The helical face of Cas2, an archaeal CRISPR-associated endoribonuclease, posed a problem of mixed chemistry. Aromatic and aliphatic side chains lay among threonines, a glutamine, aspartates and an arginine. A binder had to cover the greasy parts without stripping water from polar groups and leaving them unpartnered.

Target sequence: MIKLYVVLAYDVQFNRTNIFKTFCRQYLTWVQNSVFEGELKPTQFTILKDTLEDMIIEGENVRIWAIEDKKMLQLTCIGDSTPEKSNFI

Starting nanobody (VHH): EVQLVESGGGVVQPGGSLRLSCVASRITLSNDAIAWYRQTPGNQRDWLATIIFGGAPFYADSVKGRFTVSRDNAKNTVYLQMNSLRPEDTALYYCRDKENDYWGQGTLVTVSS

All structures and binding outcomes described here came from computation, and none from experiment. Residues are numbered sequentially along each chain, without an antibody numbering scheme.

In the starting model, the nanobody's framework Y37 hydrogen-bonded to target D54, its W47 rested against target D54 and M55, and its D61 formed a salt bridge with target R16. From CDR2, I52 lay against target F23 and Q26, and F58 against target I19 and F23. From CDR3, R96 paired with target D50, K98 paired with target D50 and D54 while touching T51, and E99 lay along target T43 and I47. A script chose the substitutions, making each mutant from the best design so far.

## Mutant 1: T50->I and A56->S

Together, the CDR2 substitutions T50->I and A56->S were predicted to improve binding. The binder's threonine had only grazed target T51 and D54, whereas isoleucine settled against T51, plausibly giving that residue's methyl group a better nonpolar neighbor. Binder A56 had brushed target Q26, and the serine made no lasting contact. Binder F58 also extended its reach to target T22. Neither substitution could take the credit alone, and both were carried forward.

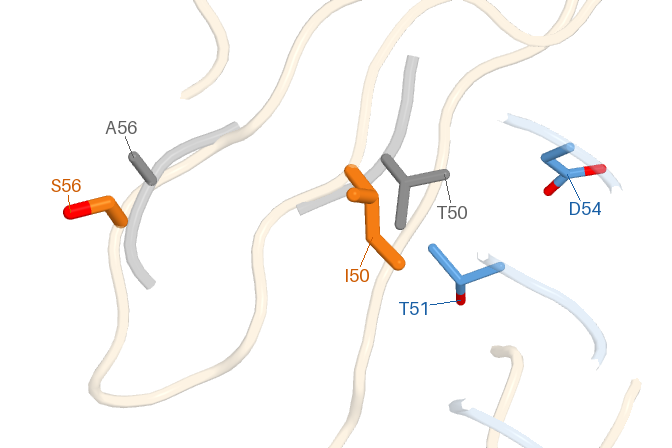
The T50->I and A56->S mutant near target T51 and D54, with old side chains in gray, new ones in orange and target residues in blue. In every panel, a dashed line is a polar contact in that particular model; the text follows the consensus of the predictions, so the two can differ.

## Mutant 2: Y59->I

Y59->I, also in CDR2, was expected to hurt. The tyrosine had made only glancing contact with target I19, and isoleucine lost it. So small a change explained little, though the tyrosine may have helped support the neighboring binder residue F58. Y59 was kept.

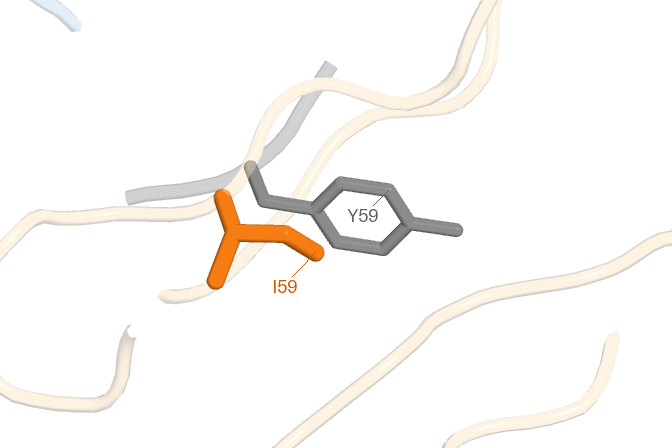
The Y59->I substitution, with no target residue close enough to be drawn.

## Mutant 3: F58->S

Predicted binding was impaired by F58->S in CDR2. The phenyl ring had covered target I19, T22, F23 and Q26, while serine scarcely reached I19 and F23. Binder I50 came into contact with target F23, and binder S56 gained a backbone hydrogen bond to target Q26, but these did not make up the difference. The likely cost was the exposure of a largely hydrophobic patch, and the mutant was dropped.

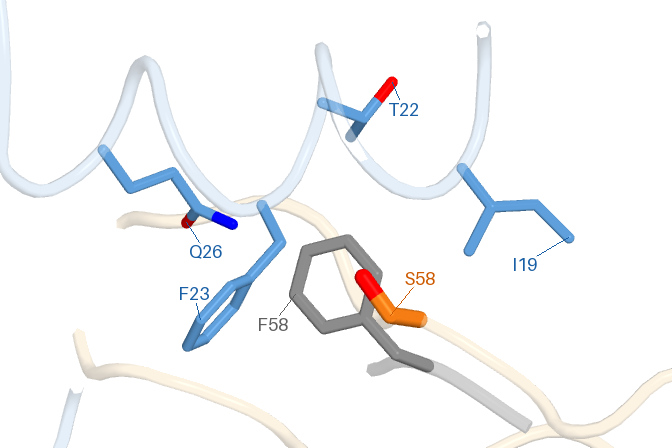
The F58->S substitution beside target I19, T22, F23 and Q26.

## Mutant 4: I52->V and R96->H

Combining I52->V in CDR2 with R96->H in CDR3 was predicted to impair binding. The shorter valine lay against target Q26 instead of F23, and histidine, shorter than arginine and mostly uncharged, gave up the salt bridge to target D50. Binder K98 gained contact with target I47 but lost its salt bridges to target D50 and D54, and binder Y37 no longer pressed against D54. The disturbance around the aspartates was a plausible cause, although blame could not be divided between the substitutions. Neither was retained.

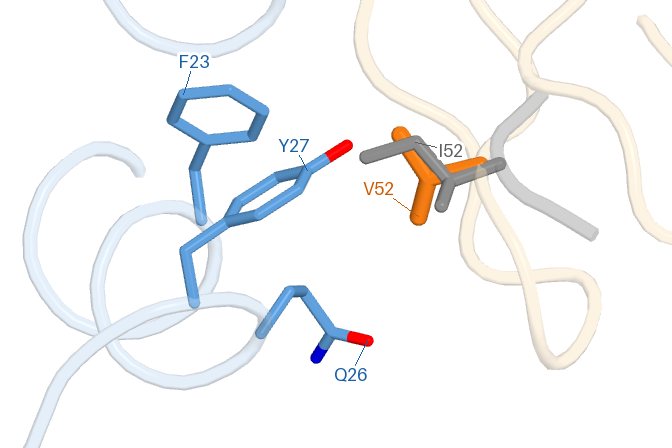
The I52->V substitution near target F23, Q26 and Y27.

## Mutant 5: I50->T and E99->L

I50->T in CDR2 with E99->L in CDR3 left predicted binding about the same. The restored threonine drew away from target T51 and only skimmed target D54. Leucine spread over target T43, T46 and I47, where the glutamate had rested on I47 alone, and binder S56 made a backbone hydrogen bond to target Q26. A loss at one position may have offset a gain at the other, or both may have mattered little. The best design so far was unchanged.

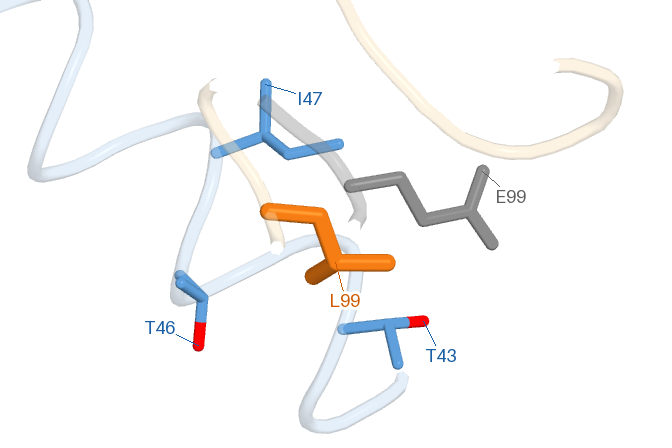
The E99->L substitution alongside target T43, T46 and I47.

## Mutant 6: F58->N

The substitution F58->N was expected to hurt. Asparagine kept contact with target T22 and F23 and hydrogen-bonded to Q26, but it did not reach I19. As in the serine mutant, binder I50 met target F23 and binder S56 made a backbone hydrogen bond to target Q26. With both polar replacements faring worse despite added hydrogen bonding, the position seemed to call for a broad nonpolar surface. Phenylalanine stayed.

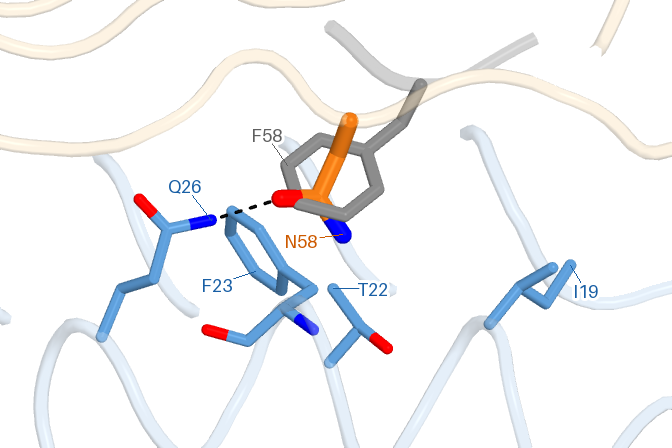
The F58->N substitution facing target I19, T22, F23 and Q26.

## Mutant 7: Y59->V and R96->Y

Y59->V in CDR2 together with R96->Y in CDR3 was predicted to impair binding severely. Valine brushed target I19 much as the original tyrosine had. The new Y96 found no stable partner on the target, and the salt bridges from binder R96 and K98 to target D50 disappeared. That was the most visible change, but a paired substitution could not establish it as the cause. The mutant was discarded.

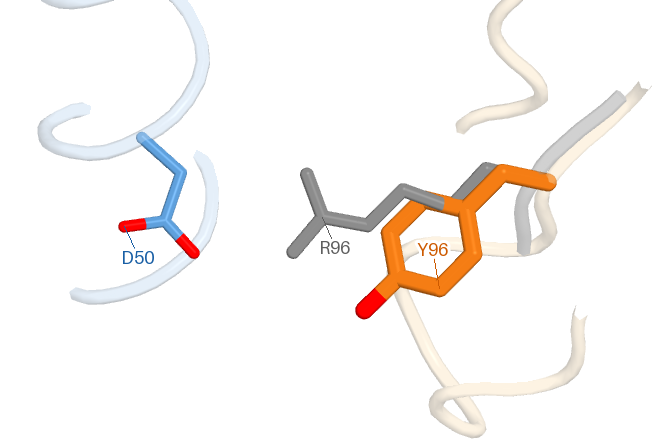
The R96->Y substitution near target D50.

## Mutant 8: R96->Y

On its own, R96->Y was predicted to improve binding. Again the tyrosine made no persistent contact, and again target D50 lost its salt bridges to binder positions 96 and 98. This time, however, binder F53 in CDR2 came to lie against target Q26 and Y27. Any benefit was therefore probably indirect, perhaps through a shift in how the nanobody sat on the helices.

The comparison also pointed to Y59->V, alone or in combination, as the trouble in the previous mutant. Both beta-branched replacements of binder Y59 had now appeared in poorer designs, suggesting a structural role for that tyrosine. R96->Y joined the best design so far.

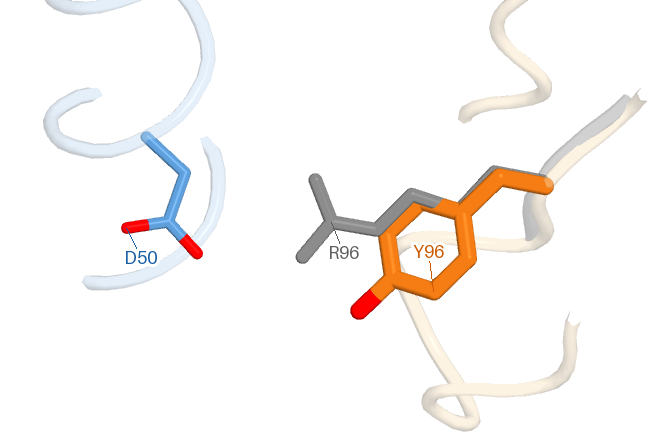
The R96->Y substitution and target D50.

## Mutant 9: G54->N

G54->N in CDR2 was expected to help. The glycine had made no regular contact with the target, while asparagine hydrogen-bonded to target Q26. Amides suit each other because each can both donate and accept, and asparagine is also comfortable in many turn conformations otherwise favored by glycine. The new bond apparently outweighed the loss of contact between binder I52 and target F23. N54 was carried forward.

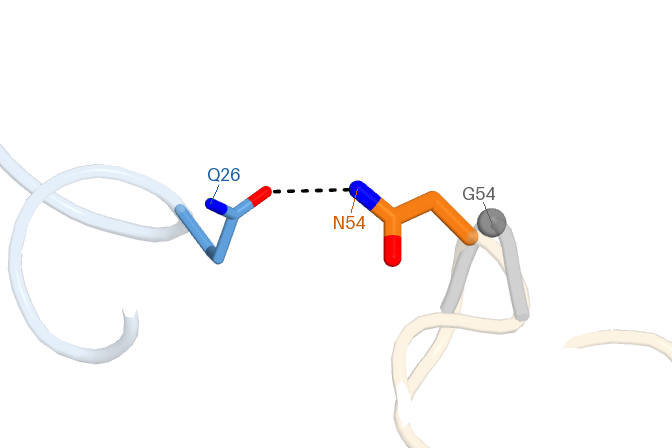
The G54->N substitution next to target Q26.

## Mutant 10: I50->T and Y96->R

Reverting two positions with I50->T and Y96->R made no appreciable difference to predicted binding. This time the threonine stayed against target T51, as isoleucine had. Binder R96 and K98 recovered their salt bridges to target D50, binder E99 settled on target T43, and K98 lost contact with target I47. Ion pairs must repay the cost of desolvating their charges, which may be why restoring these brought no net gain. Neither I50 nor Y96 looked indispensable once N54 was present, but both remained in the best design so far.

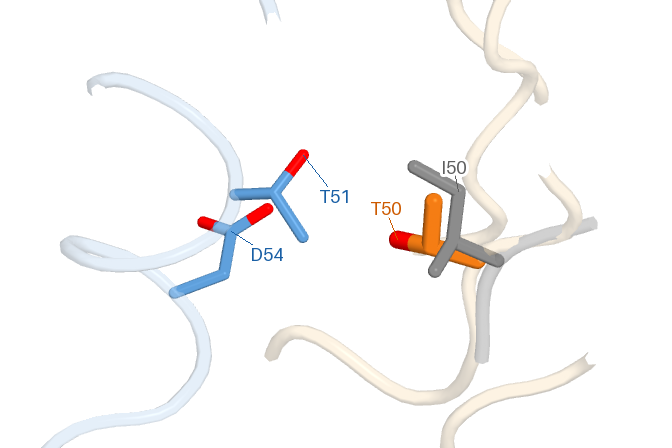
The I50->T substitution near target T51 and D54.

## Mutant 11: F58->S

In the updated background, F58->S was expected to hurt badly. The ring had been covering target I19, T22 and F23, and without it the nanobody could not be placed reliably, so no new contacts could be read. The result reinforced the inference that this hydrophobic contact anchored the interface. F58 was kept.

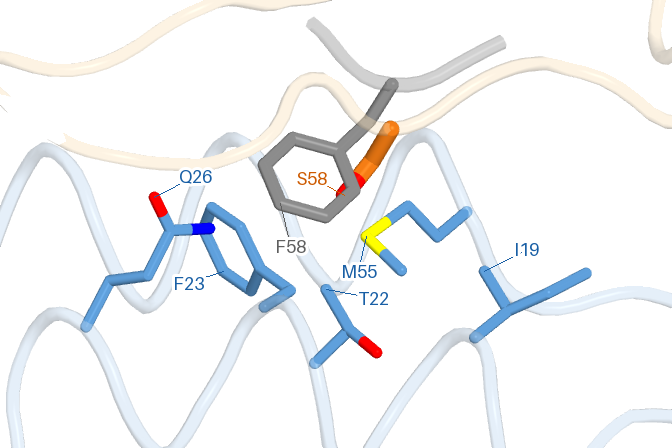
The F58->S substitution with target I19, T22, F23, Q26 and M55.

## Mutant 12: E99->T

E99->T in CDR3 was predicted to be roughly neutral. By this stage the glutamate only skirted target T43 and I47, and threonine kept just a light touch on I47. Binder K98 also slipped off target I47. Neither that contact nor the negative charge at position 99 seemed to contribute much, and the substitution was not adopted.

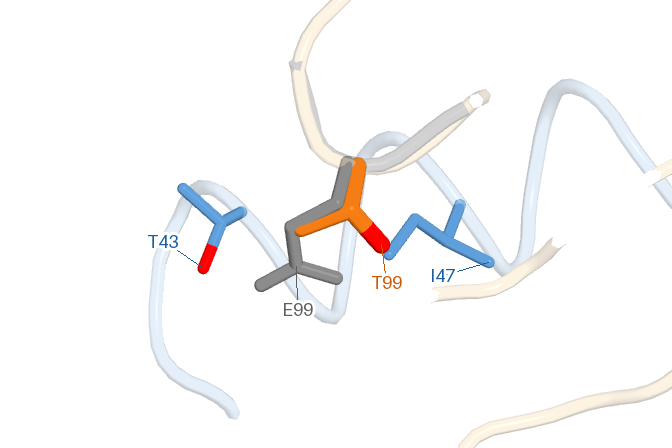
The E99->T substitution near target T43 and I47.

## Mutant 13: N54->L and K98->R

Pairing N54->L in CDR2 with K98->R in CDR3 was predicted to impair binding sharply. Binder N54 had hydrogen-bonded to target Q26, and binder K98 had lain against target I47 while pairing with target D54. The mutant yielded no trustworthy model of the complex. Leucine has no side-chain hydrogen-bonding groups, and arginine keeps the charge but in a bulkier, flatter form. Either could have been responsible, and both were rejected.

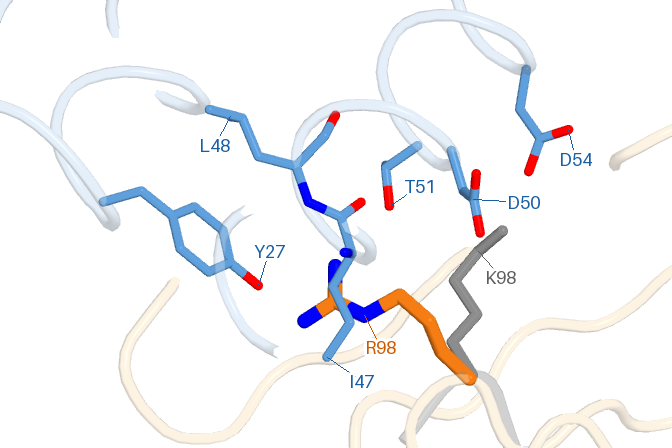
The K98->R substitution, laid onto the earlier design's pose, among target Y27, I47, L48, D50, T51 and D54.

## Mutant 14: F53->W

With F53->W in CDR2, predicted binding was essentially unchanged. Phenylalanine had rested against target Q26 and Y27. Tryptophan kept the Y27 contact and hydrogen-bonded to the backbone of Q26. The site evidently had room for a larger ring, but the added bond may only have replaced one to water. F53 stayed.

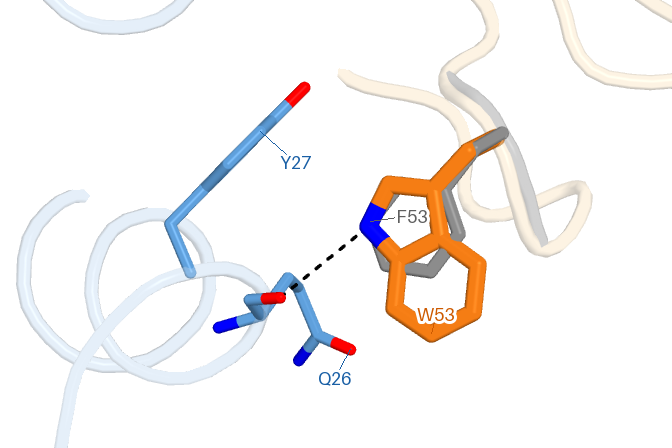
The F53->W substitution beside target Q26 and Y27.

## Mutant 15: E99->M

E99->M was expected neither to help nor to hurt. Methionine lay against target T43, where glutamate had merely grazed T43 and I47. As with the earlier leucine, more nonpolar contact brought no evident benefit, consistent with a position on the rim of the interface. The glutamate was left in place.

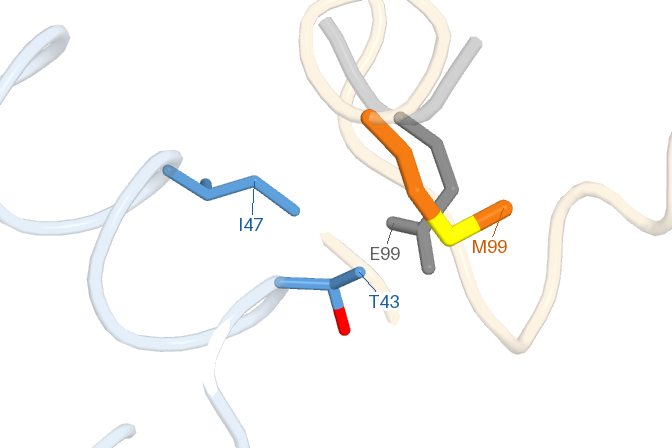
The E99->M substitution near target T43 and I47.

## Mutant 16: N54->Y

A large loss of predicted binding followed N54->Y. The asparagine had hydrogen-bonded to target Q26, but with tyrosine the binding orientation became too uncertain to assign contacts. Losing that bond was unlikely to be the whole explanation, since glycine had been tolerated without it. A bulky side chain may have crowded the target or strained the loop, which would also fit the leucine-containing mutant. N54 was retained.

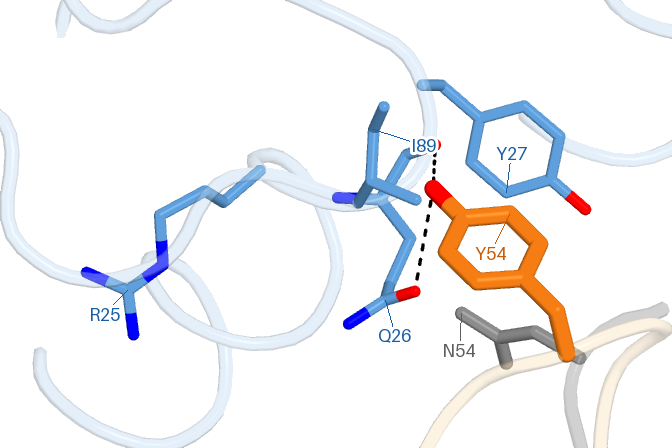
The N54->Y substitution with target R25, Q26, Y27 and I89.

## Mutant 17: K98->N

K98->N in CDR3 was predicted to impair binding greatly. Lysine had offered its hydrocarbon stem to target I47 and its charged tip to target D54. Asparagine has neither the reach nor the charge, and no dependable arrangement of the complex emerged. Since the I47 contact had been lost elsewhere without penalty, the salt bridge to D54 was probably the more important role. Lysine stayed.

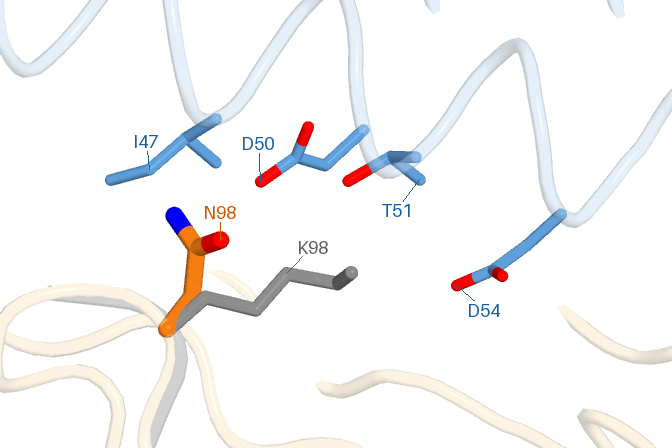
The K98->N substitution, laid onto the earlier design's pose, near target I47, D50, T51 and D54.

## Mutant 18: F53->Y

F53->Y in CDR2 had no clear effect on predicted binding. Tyrosine preserved the contacts with target Q26 and Y27 and added a hydrogen bond to the backbone of Q26. As with tryptophan, the extra polar group earned nothing apparent, and the best design so far kept its phenylalanine.

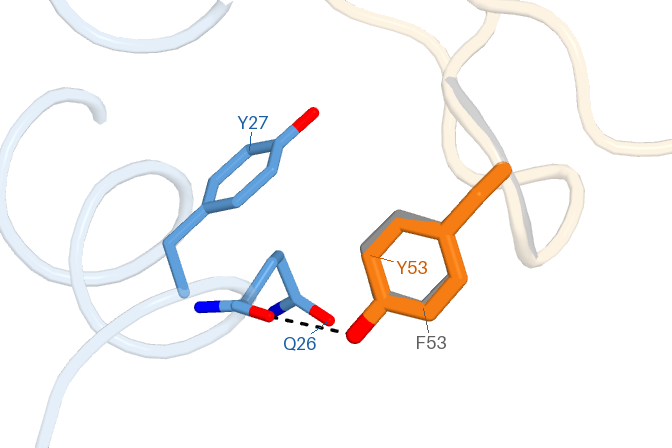
The F53->Y substitution against target Q26 and Y27.

## The final design and what the site favors

The best design overall was mutant 9, which carried T50->I, G54->N, A56->S and R96->Y. It was predicted to bind far better than the starting nanobody, and its interface was modelled with confidence.

Final sequence: EVQLVESGGGVVQPGGSLRLSCVASRITLSNDAIAWYRQTPGNQRDWLAIIIFNGSPFYADSVKGRFTVSRDNAKNTVYLQMNSLRPEDTALYYCYDKENDYWGQGTLVTVSS

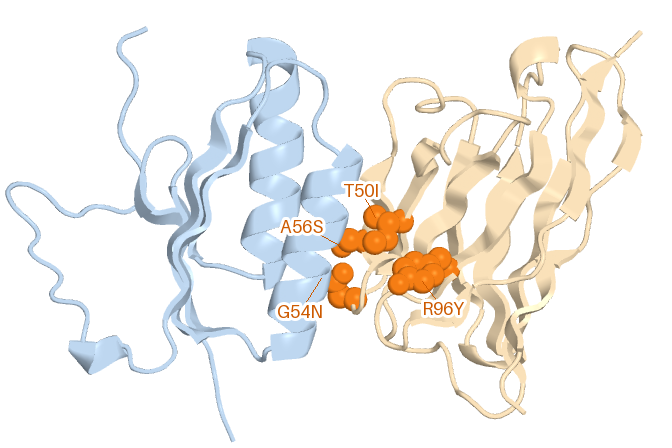
The whole final complex, with the target in pale blue, the binder in pale orange and the side chains that differ from the start as orange spheres.

The predictions favored a large hydrophobic ring at binder position 58 over target I19, T22 and F23, and lysine at position 98 reaching target D54. They also favored a small amide at binder position 54 to hydrogen-bond with target Q26. At binder position 53, beside target Q26 and Y27, phenylalanine, tyrosine and tryptophan served about equally.

Around these, binder I50 met target T51, I52 met target Q26, and A33 in CDR1 met target I47. The framework kept Y37 on target D54, W47 on target D54 and M55, and D61 paired with target R16, although these residues were never varied. Binder position 99 was permissive, and salt bridges to target D50 were dispensable.

The predictions argued against small polar residues at binder position 58, bulky ones at 54, a short neutral one at 98, and beta-branched replacements for Y59. Extra contact at position 99 or an extra hydrogen bond at 53 brought no predicted gain.